# A nanobody against a Rhodoferax receiver domain

The surface this nanobody covers combines a hydrophobic patch, aspartate-rich loops and a proline-rich C-terminal tail. It belongs to a response regulator receiver domain-containing protein from Rhodoferax. Nothing here is measured in a lab: both the structures and the effects of mutations are computed.

Target sequence: MKANSFKSDLIDILVVDDVPDAAESLAMLLEIDGYSVRMAFSAQDALDAIETSTPLCVLLDIAMPGMDGLDLARHLRAKFGDDVILVAVTGSSTLDPRVNAAFALVDHHFVKPVLASDIQKLFPPQRT

Starting nanobody sequence: EVKLVESGGGLVQPGGSLRLSCAASGSISSFREMGWYRQTPGKQRDLVADIYRIGVTIYGDSVKGRFTISRDNTKNTVYLQMNSLKPEDTAVYYCYGKTRKGAEYWGQGTQVTVSS

A model of the two together, with the target as the first chain:
Amino acid sequence: MKANSFKSDLIDILVVDDVPDAAESLAMLLEIDGYSVRMAFSAQDALDAIETSTPLCVLLDIAMPGMDGLDLARHLRAKFGDDVILVAVTGSSTLDPRVNAAFALVDHHFVKPVLASDIQKLFPPQRT
Amino acid sequence: EVKLVESGGGLVQPGGSLRLSCAASGSISSFREMGWYRQTPGKQRDLVADIYRIGVTIYGDSVKGRFTISRDNTKNTVYLQMNSLKPEDTAVYYCYGKTRKGAEYWGQGTQVTVSS
């Protein structure tokens, strides 16, 4: 378990979701597991946060109204290539065309609600 | 074929230092993350340190403050500076690399022994 009291070595995660309660619930789950978490409630808020500091991992809702999530994913791949872990988090059906388009861009895809076991798969195991 | 090749292991007295290196050979262009695990007989491999291409580092609690991981992205090479070594650090140290697509690569391991 990597729960500790210091943030200097913490993995920095950005949660992007236009539903604040959803973003806050996921951020709380991640913080309990010892991650450093920032939230953004729009693609523009996410871009602003990234300009301040590049996160290791971005969890983003592809199915946000409009094309914000998919456009953000395309932007991040164009700017950072494979350096940033991108995770699509959706509450939508897998038949949503935006979710399907995201599969080529992201490293992982989770359907809401996100489970602790899903998050544990993103990062190096303490033992293998 | 991709191979990870470790170097720098050996015998050292308590309180001493060693520097491990690991270079990737073969046709792979880069790893998203590289790092080190260590193993004593009969146990699972424990995380020592991991580093991502963007420079984010993760350390096992028992080595934090004593070990420093770094990487040279242009050479696909990872380094582990081990200071203030203790007998408890005695183990086989395995280099580890993982690509964006999830392919995992392991070195053959290098022995580190801390003993008077």
């Amino acid at each position: 378990m990597k729960a500790n009291s210091f943030k200097s070595d913490l993995i920095d995660i950005l949660v992007v979701d236009d539903v604040p309660d959803a973003a806050e619930s996921l951020a709380m789950l991640l913080e309990i597991d010892g991650y450093s978490v920032r939230m953004a409630f729009s693609a523009q808020d996410a871009l602003d946060a990234i300009e301040t500091s590049t996160p290791l991992c971005v969890l983003l809702d592809i199915a946000m109204p409009g094309m914000d999530g998919l456009d953000l994913a395309r932007h991040l791949r164009a700017k950072f290539g494979d350096d940033v872990i991108l995770v699509a988090v959706t509450g939508s059906s897998t038949l949503d065309p935006r979710v399907n388009a995201a599969f080529a861009l992201v490293d992982h895809h989770f359907v809401k609600p996100v489970l602790a076991s899903d998050i544990q798969k993103l990062f190096p195991p303490q033992r293998t | 074929e991709v191979k990870l090749v470790e170097s720098g292991g050996g015998l050292v007295q308590p309180g001493g230092s060693l520097r491990l290196s690991c270079a990737a050979s073969g046709s792979i262009s880069s790893f998203r993350e590289m790092g080190w695990y260590r193993q004593t007989p009969g146990k699972q491999r424990d995380l020592v340190a991991d580093i991502y291409r963007i420079g984010v580092t993760i350390y096992g609690d028992s080595v934090k403050g004593r070990f420093t991981i770094s990487r040279d992205n242009t050479k696909n090479t990872v380094y582990l500076q081990m200071n203030s070594l203790k007998p408890e650090d005695t183990a086989v140290y395995y280099c580890y690399g993982k690509t964006r697509k999830g392919a995992e690569y392991w070195g053959q391991g290098t022995q580190v022994t801390v003993s008077s």

Residues are numbered sequentially along each chain, not by an antibody scheme. The nanobody's CDR2 lies over target Ile11, Leu56, Asp83 and Pro124. Its Arg32 in CDR1 and Arg100 in CDR3 reach target Asp82 and Asp107, while its framework runs along the tail to target Thr128.

Every mutation is in the nanobody. Each variant is built on and compared with the template, meaning the best design so far.

## CDR2 and CDR1 across the hydrophobic patch

Ile58Leu is predicted to be tolerated, with no real change, and the template stays as it is. Isoleucine here packs against target Ile11 and Pro124. Leucine keeps both contacts and also touches target Asp9. The site seems to accept either branching pattern, and the extra contact brings no evident benefit.

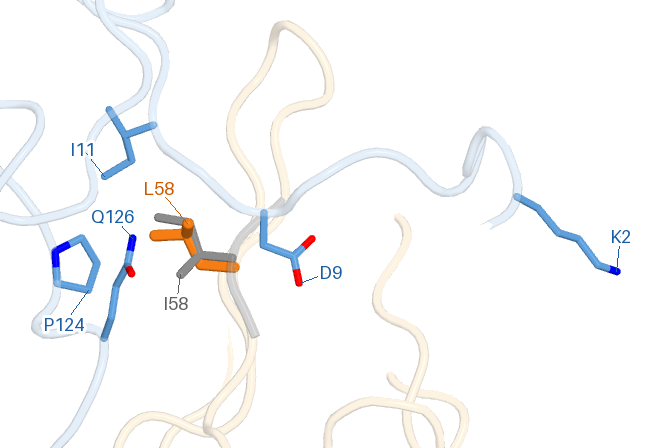
Ile58Leu near target Asp9, Ile11 and Pro124, with the old side chain in gray, the new one in orange and target residues in blue. Dashes in these pictures mark polar contacts in a single prediction; a bond that most other predictions lack is treated as absent in the text.

Tyr52Asp/Val56Pro/Ile58Pro is predicted to be severely damaging. In the template, nanobody Tyr52 and Val56 both rest on target Leu56, and nanobody Ile58 covers the rest of the patch. The variant cannot be placed reliably on the target. A charge beside a leucine and prolines that restrict the CDR2 backbone are all plausible causes, but their effects cannot be separated.

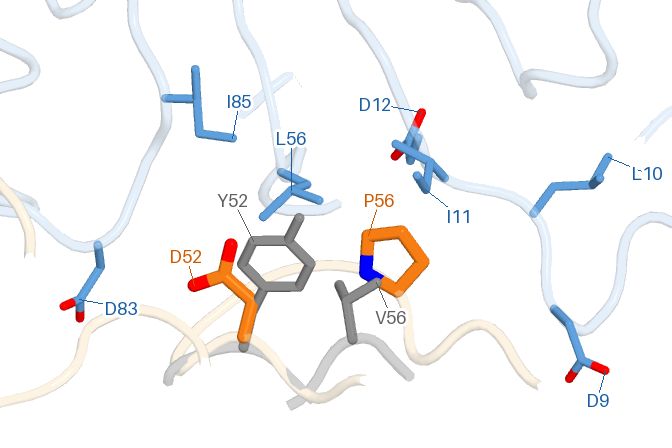
Tyr52Asp and Val56Pro, overlaid on the template's pose, near target Ile11, Leu56 and Ile85.

With Arg32Gly, predicted binding is reduced. The arginine forms a salt bridge with target Asp107, hydrogen-bonds to the backbone of target Asp82 and packs on target Ile85. Glycine makes no lasting contact, and the nanobody shifts. Its Tyr52 now meets target Phe123 and its Thr57 bonds to target Asp9, but its Tyr37 and Gln44 lose their hold on the tail. Arg32 therefore appears to anchor the pose, despite lying near the like charge of target Arg77.

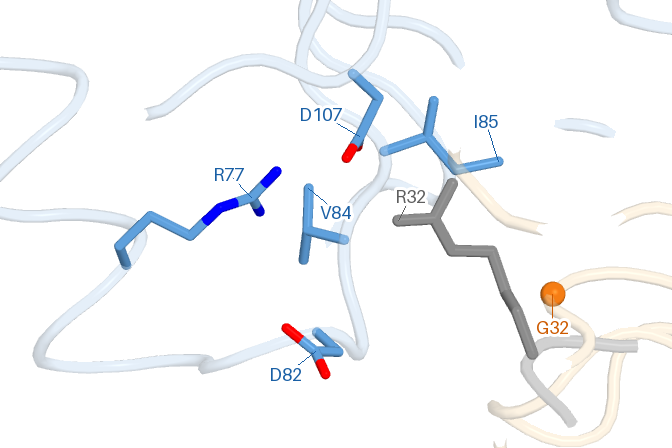
Arg32Gly beside target Arg77, Asp82, Ile85 and Asp107.

Arg32Ala/Tyr52Arg/Ile58Glu is computed to be highly unfavorable, and no dependable complex emerges. Alanine cannot supply the salt bridge of Arg32, while the other mutations put charges where the template packs against target Leu56, Ile11 and Pro124. Burying a charge without a partner is generally costly, which may compound the loss of the anchor.

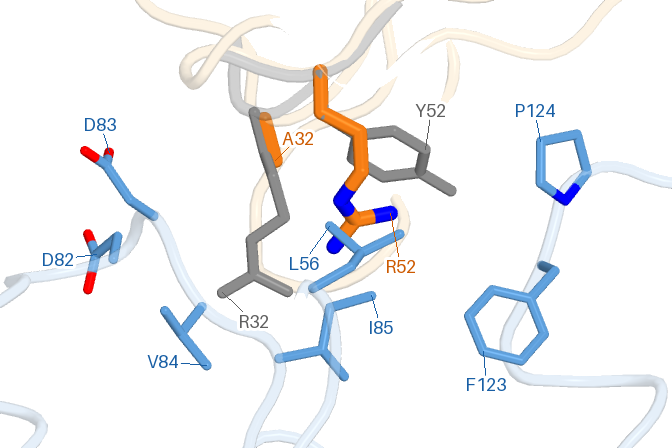
Arg32Ala and Tyr52Arg, superimposed on the template's pose, with target Leu56, Asp82, Ile85 and Phe123.

Tyr52Asp/Arg53Lys/Tyr59Ile is expected to reduce affinity sharply. The variant has no credible docked position. In the template, nanobody Arg53 pairs with target Asp83, a role lysine could in principle fill, and nanobody Tyr59 has no consistent contact. Suspicion falls on replacing the Tyr52 ring with an acid, although this combination does not isolate it.

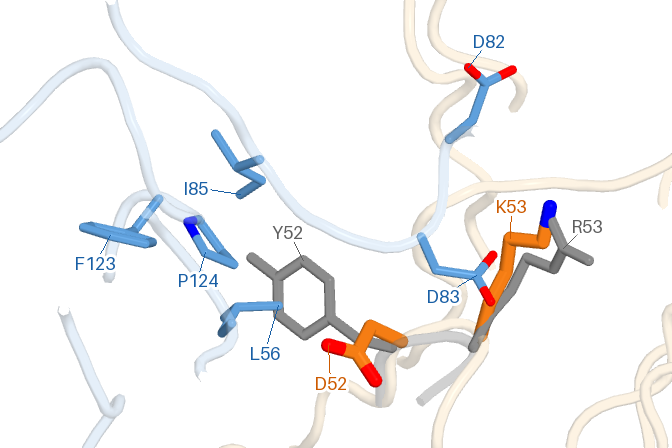
Arg53Lys and Tyr52Asp, laid onto the template's pose, near target Leu56, Asp82 and Asp83.

Tyr52Val alone is predicted to be very damaging. It too leaves the nanobody without a reliable pose, even though valine is hydrophobic and adds no charge. The tyrosine's reach and broad aromatic face are probably needed to cover target Leu56 or to support the shape of CDR2. Losing this ring could be enough to explain the earlier variants that replace it.

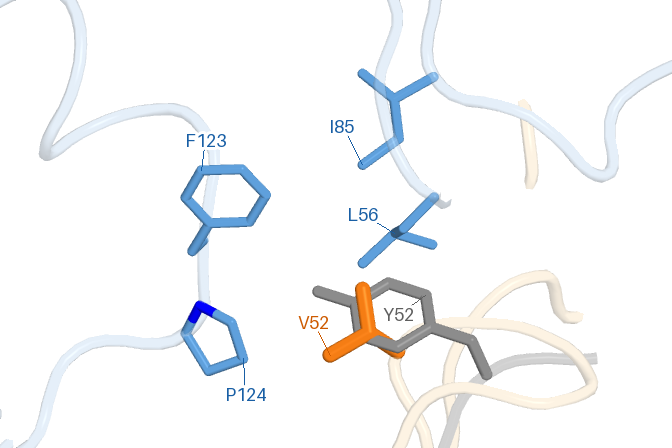
Tyr52Val, placed on the template's pose, with target Leu56, Ile85, Phe123 and Pro124.

## The CDR2 turn and neighboring loops

Ile54Leu is predicted to be advantageous and becomes the template. Isoleucine touches target Leu56 and Asp83, and leucine extends that packing to target Thr54 and Val84. The two side chains are the same size, but leucine branches one carbon farther from the backbone, which likely lets it settle more fully between these target loops.

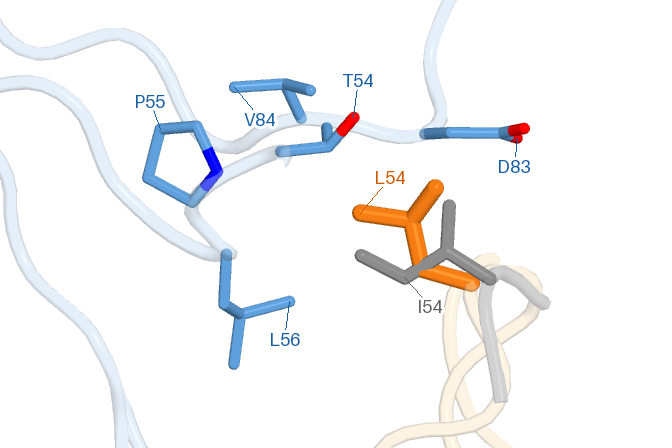
Ile54Leu among target Thr54, Leu56, Asp83 and Val84.

For Arg32Tyr/Val56Leu/Tyr59Lys, predicted binding is greatly reduced. Nanobody Tyr32 gives up the salt bridge to target Asp107, instead packing on target Leu56, Asp83, Val84 and Ile85 and bonding to the Leu56 backbone. The new leucine spreads onto target Asp9, Leu10 and Ile11, while the lysine loses the faint contacts of nanobody Tyr59.

The pose moves, and nanobody Tyr37 and Arg45 lose hydrogen bonds to the tail. As with Arg32Gly, new contacts elsewhere do not appear to compensate for a displaced framework.

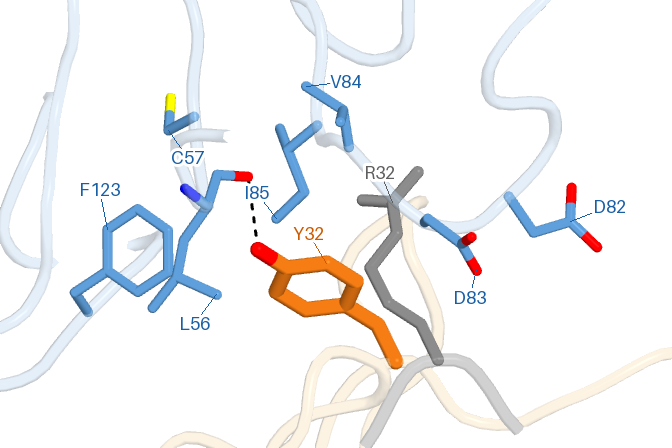
Arg32Tyr near target Leu56, Asp82, Asp83, Val84 and Ile85.

Leu54Phe is computed to be strongly unfavorable. Where leucine fits among target Thr54, Leu56, Asp83 and Val84, phenylalanine yields no trustworthy pose. Its rigid ring is probably too bulky. Taken together, isoleucine, leucine and phenylalanine suggest that shape matters more here than added hydrophobic surface.

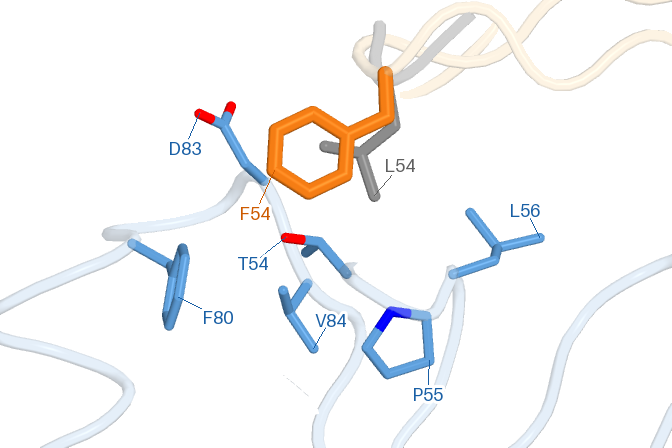
Leu54Phe with target Thr54, Leu56, Phe80, Asp83 and Val84.

Arg53Gly/Val56Pro/Arg100Met is expected to cause a large drop in affinity, and its placement on the target is uncertain. Glycine removes the salt bridge to target Asp83, and proline replaces a valine that leans on target Leu56. Methionine can reproduce neither the salt bridges from nanobody Arg100 to target Asp82 and Asp107 nor its hydrogen bonds to the backbone of target Leu105 and Val106. Stripping positive charge from opposite this acidic surface is a likely contributor.

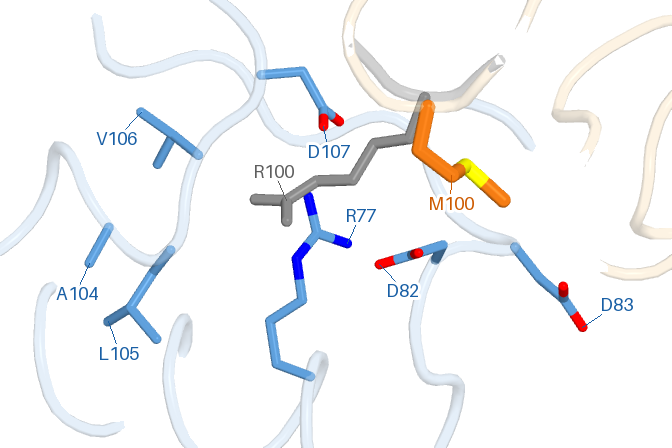
Arg100Met, overlaid on the template's pose, near target Arg77, Asp82, Leu105 and Asp107.

## Polar positions around the patch

Glu33Ile/Asp50Tyr/Arg53Phe is predicted to be heavily damaging. Nanobody Ile33 packs on target Pro124, which the glutamate only grazes, and nanobody Tyr50 and Tyr96 also touch that proline. Nanobody Phe53 still lies against target Asp83 but cannot form a salt bridge. Meanwhile, the nanobody's Leu54 and Val56 both lose contact with target Leu56. Added bulk around the proline may lift CDR2 away, and the missing charge pair may also matter.

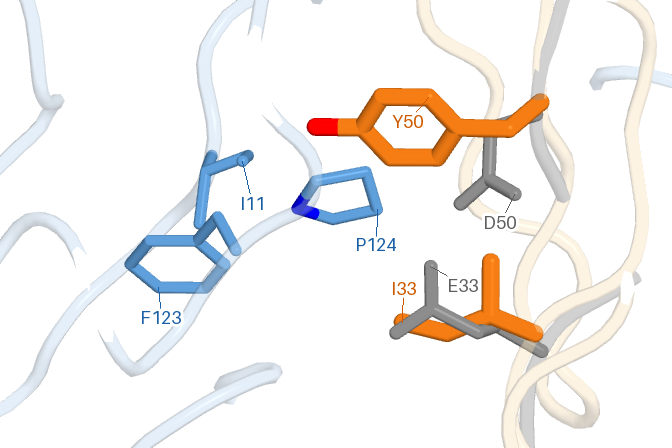
Asp50Tyr and Glu33Ile near target Ile11, Phe123 and Pro124.

Arg53Lys/Thr57Lys is expected to enhance affinity, and both mutations enter the template. Nanobody Lys53 preserves the packing and salt bridge with target Asp83, so this substitution is unlikely to be the main fault in Tyr52Asp/Arg53Lys/Tyr59Ile. Nanobody Thr57 only brushes the target, whereas Lys57 hydrogen-bonds to target Asp9. Those bonds use the lysine's backbone, so any benefit from its side chain may be indirect, perhaps through added positive charge near an acidic loop. Neither mutation can be credited alone.

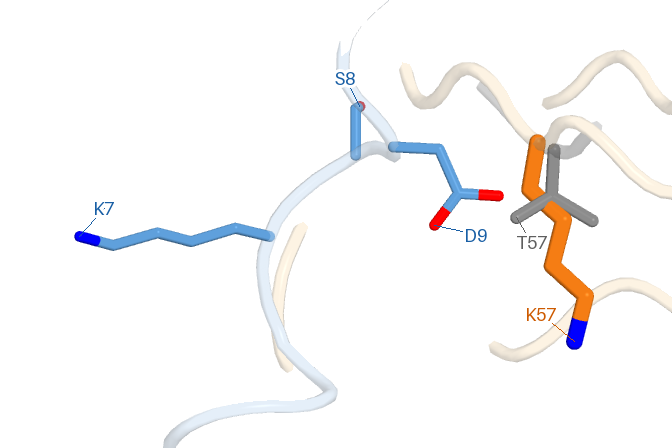
Thr57Lys beside target Lys7, Ser8 and Asp9.

## CDR3 together with CDR2

Tyr52Asp/Gly55Ala/Arg100Met is computed to be very unfavorable, with no convincing bound arrangement. It removes both the ring on target Leu56 and the arginine bridging target Asp82 and Asp107. Nanobody Gly55 hardly touches target Asp9, though alanine could strain the turn. Since losing Tyr52 is already so costly in the predictions, little can be learned about the other mutations.

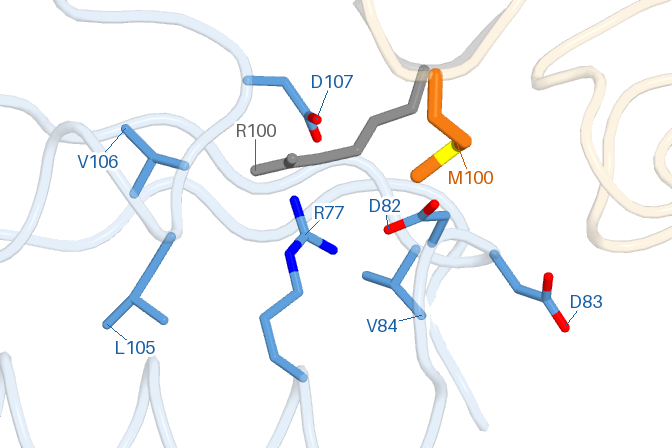
Arg100Met, superimposed on the template's pose, with target Arg77, Asp82, Val106 and Asp107.

Leu54Ile/Arg100Ser lowers predicted binding. Returning to isoleucine gives up the contacts with target Thr54 and Val84. Nanobody Ser100 still touches and hydrogen-bonds to target Asp82, but the arginine's salt bridges and its bond to target Leu105 are gone. The nanobody's Tyr37 and Gln44 also release the tail. Because isoleucine is already the less favored residue at position 54, the serine's share of the loss is unclear.

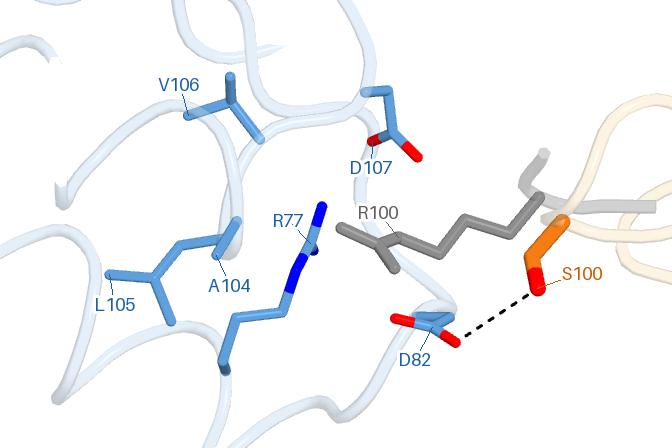
Arg100Ser near target Arg77, Asp82, Leu105 and Asp107.

With Asp50Ala/Ile58Leu/Gly102Leu, predicted binding is improved, and the variant becomes the template. Nanobody Leu102 packs against target His108, where glycine makes no stable contact. Nanobody Ala50 touches target Pro124 only lightly, and nanobody Glu33 now packs there. Nanobody Leu58 again reaches target Asp9, Ile11 and Pro124, while the backbone bonds from nanobody Lys57 and Tyr59 to target Asp9 and Ser8 disappear.

Ile58Leu is neutral on its own in the starting design. The gain therefore more plausibly comes from the new CDR3 packing, from removing an acid beside a nonpolar proline, or from both.

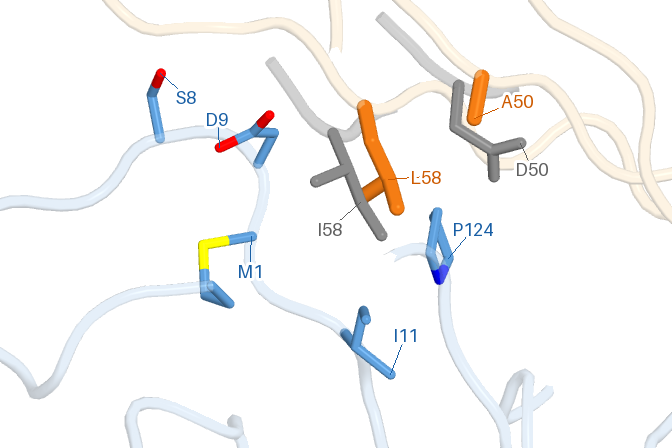
Ile58Leu and Asp50Ala near target Asp9, Ile11 and Pro124.

## What this target wants

The best design carries Asp50Ala/Arg53Lys/Ile54Leu/Thr57Lys/Ile58Leu/Gly102Leu. Its predicted binding is far better than that of the starting nanobody, and its interface is modelled with confidence.

Best nanobody sequence: EVKLVESGGGLVQPGGSLRLSCAASGSISSFREMGWYRQTPGKQRDLVAAIYKLGVKLYGDSVKGRFTISRDNTKNTVYLQMNSLKPEDTAVYYCYGKTRKLAEYWGQGTQVTVSS

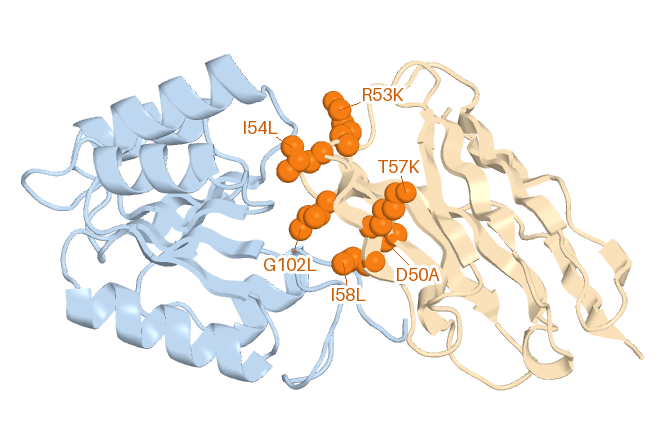
The whole final complex, with the target in pale blue, the nanobody in pale orange and side chains that differ from the start as orange spheres.

On the hydrophobic patch, the predictions favor a close fit. The nanobody does best with tyrosine at 52 and leucine at 54, joined by Val56 against target Leu56. Either isoleucine or leucine serves at 58, over target Ile11 and Pro124. A small residue at 50 and a leucine at 102, against target His108, are favored as part of a combination.

Opposite the acidic loops, the predictions favor positive charge. The clearest case is nanobody Arg32, which shares target Asp107 with nanobody Arg100. Nanobody Lys53 and Lys57 help as a pair, although neither keeps a steady contact in the final model.

The nanobody's framework residues Tyr37, Gln44, Arg45, Asp46, Leu47 and Trp106 hold the target's tail. They are never mutated here, but several unfavorable variants loosen their grip.

The predictions argue against removing Arg32 or Tyr52, or putting an aromatic ring at 54. With less certainty, since these changes occur only in combinations, they also discourage prolines in CDR2, charges on the hydrophobic patch, bulky residues crowding target Pro124, and uncharged replacements at 53 or 100.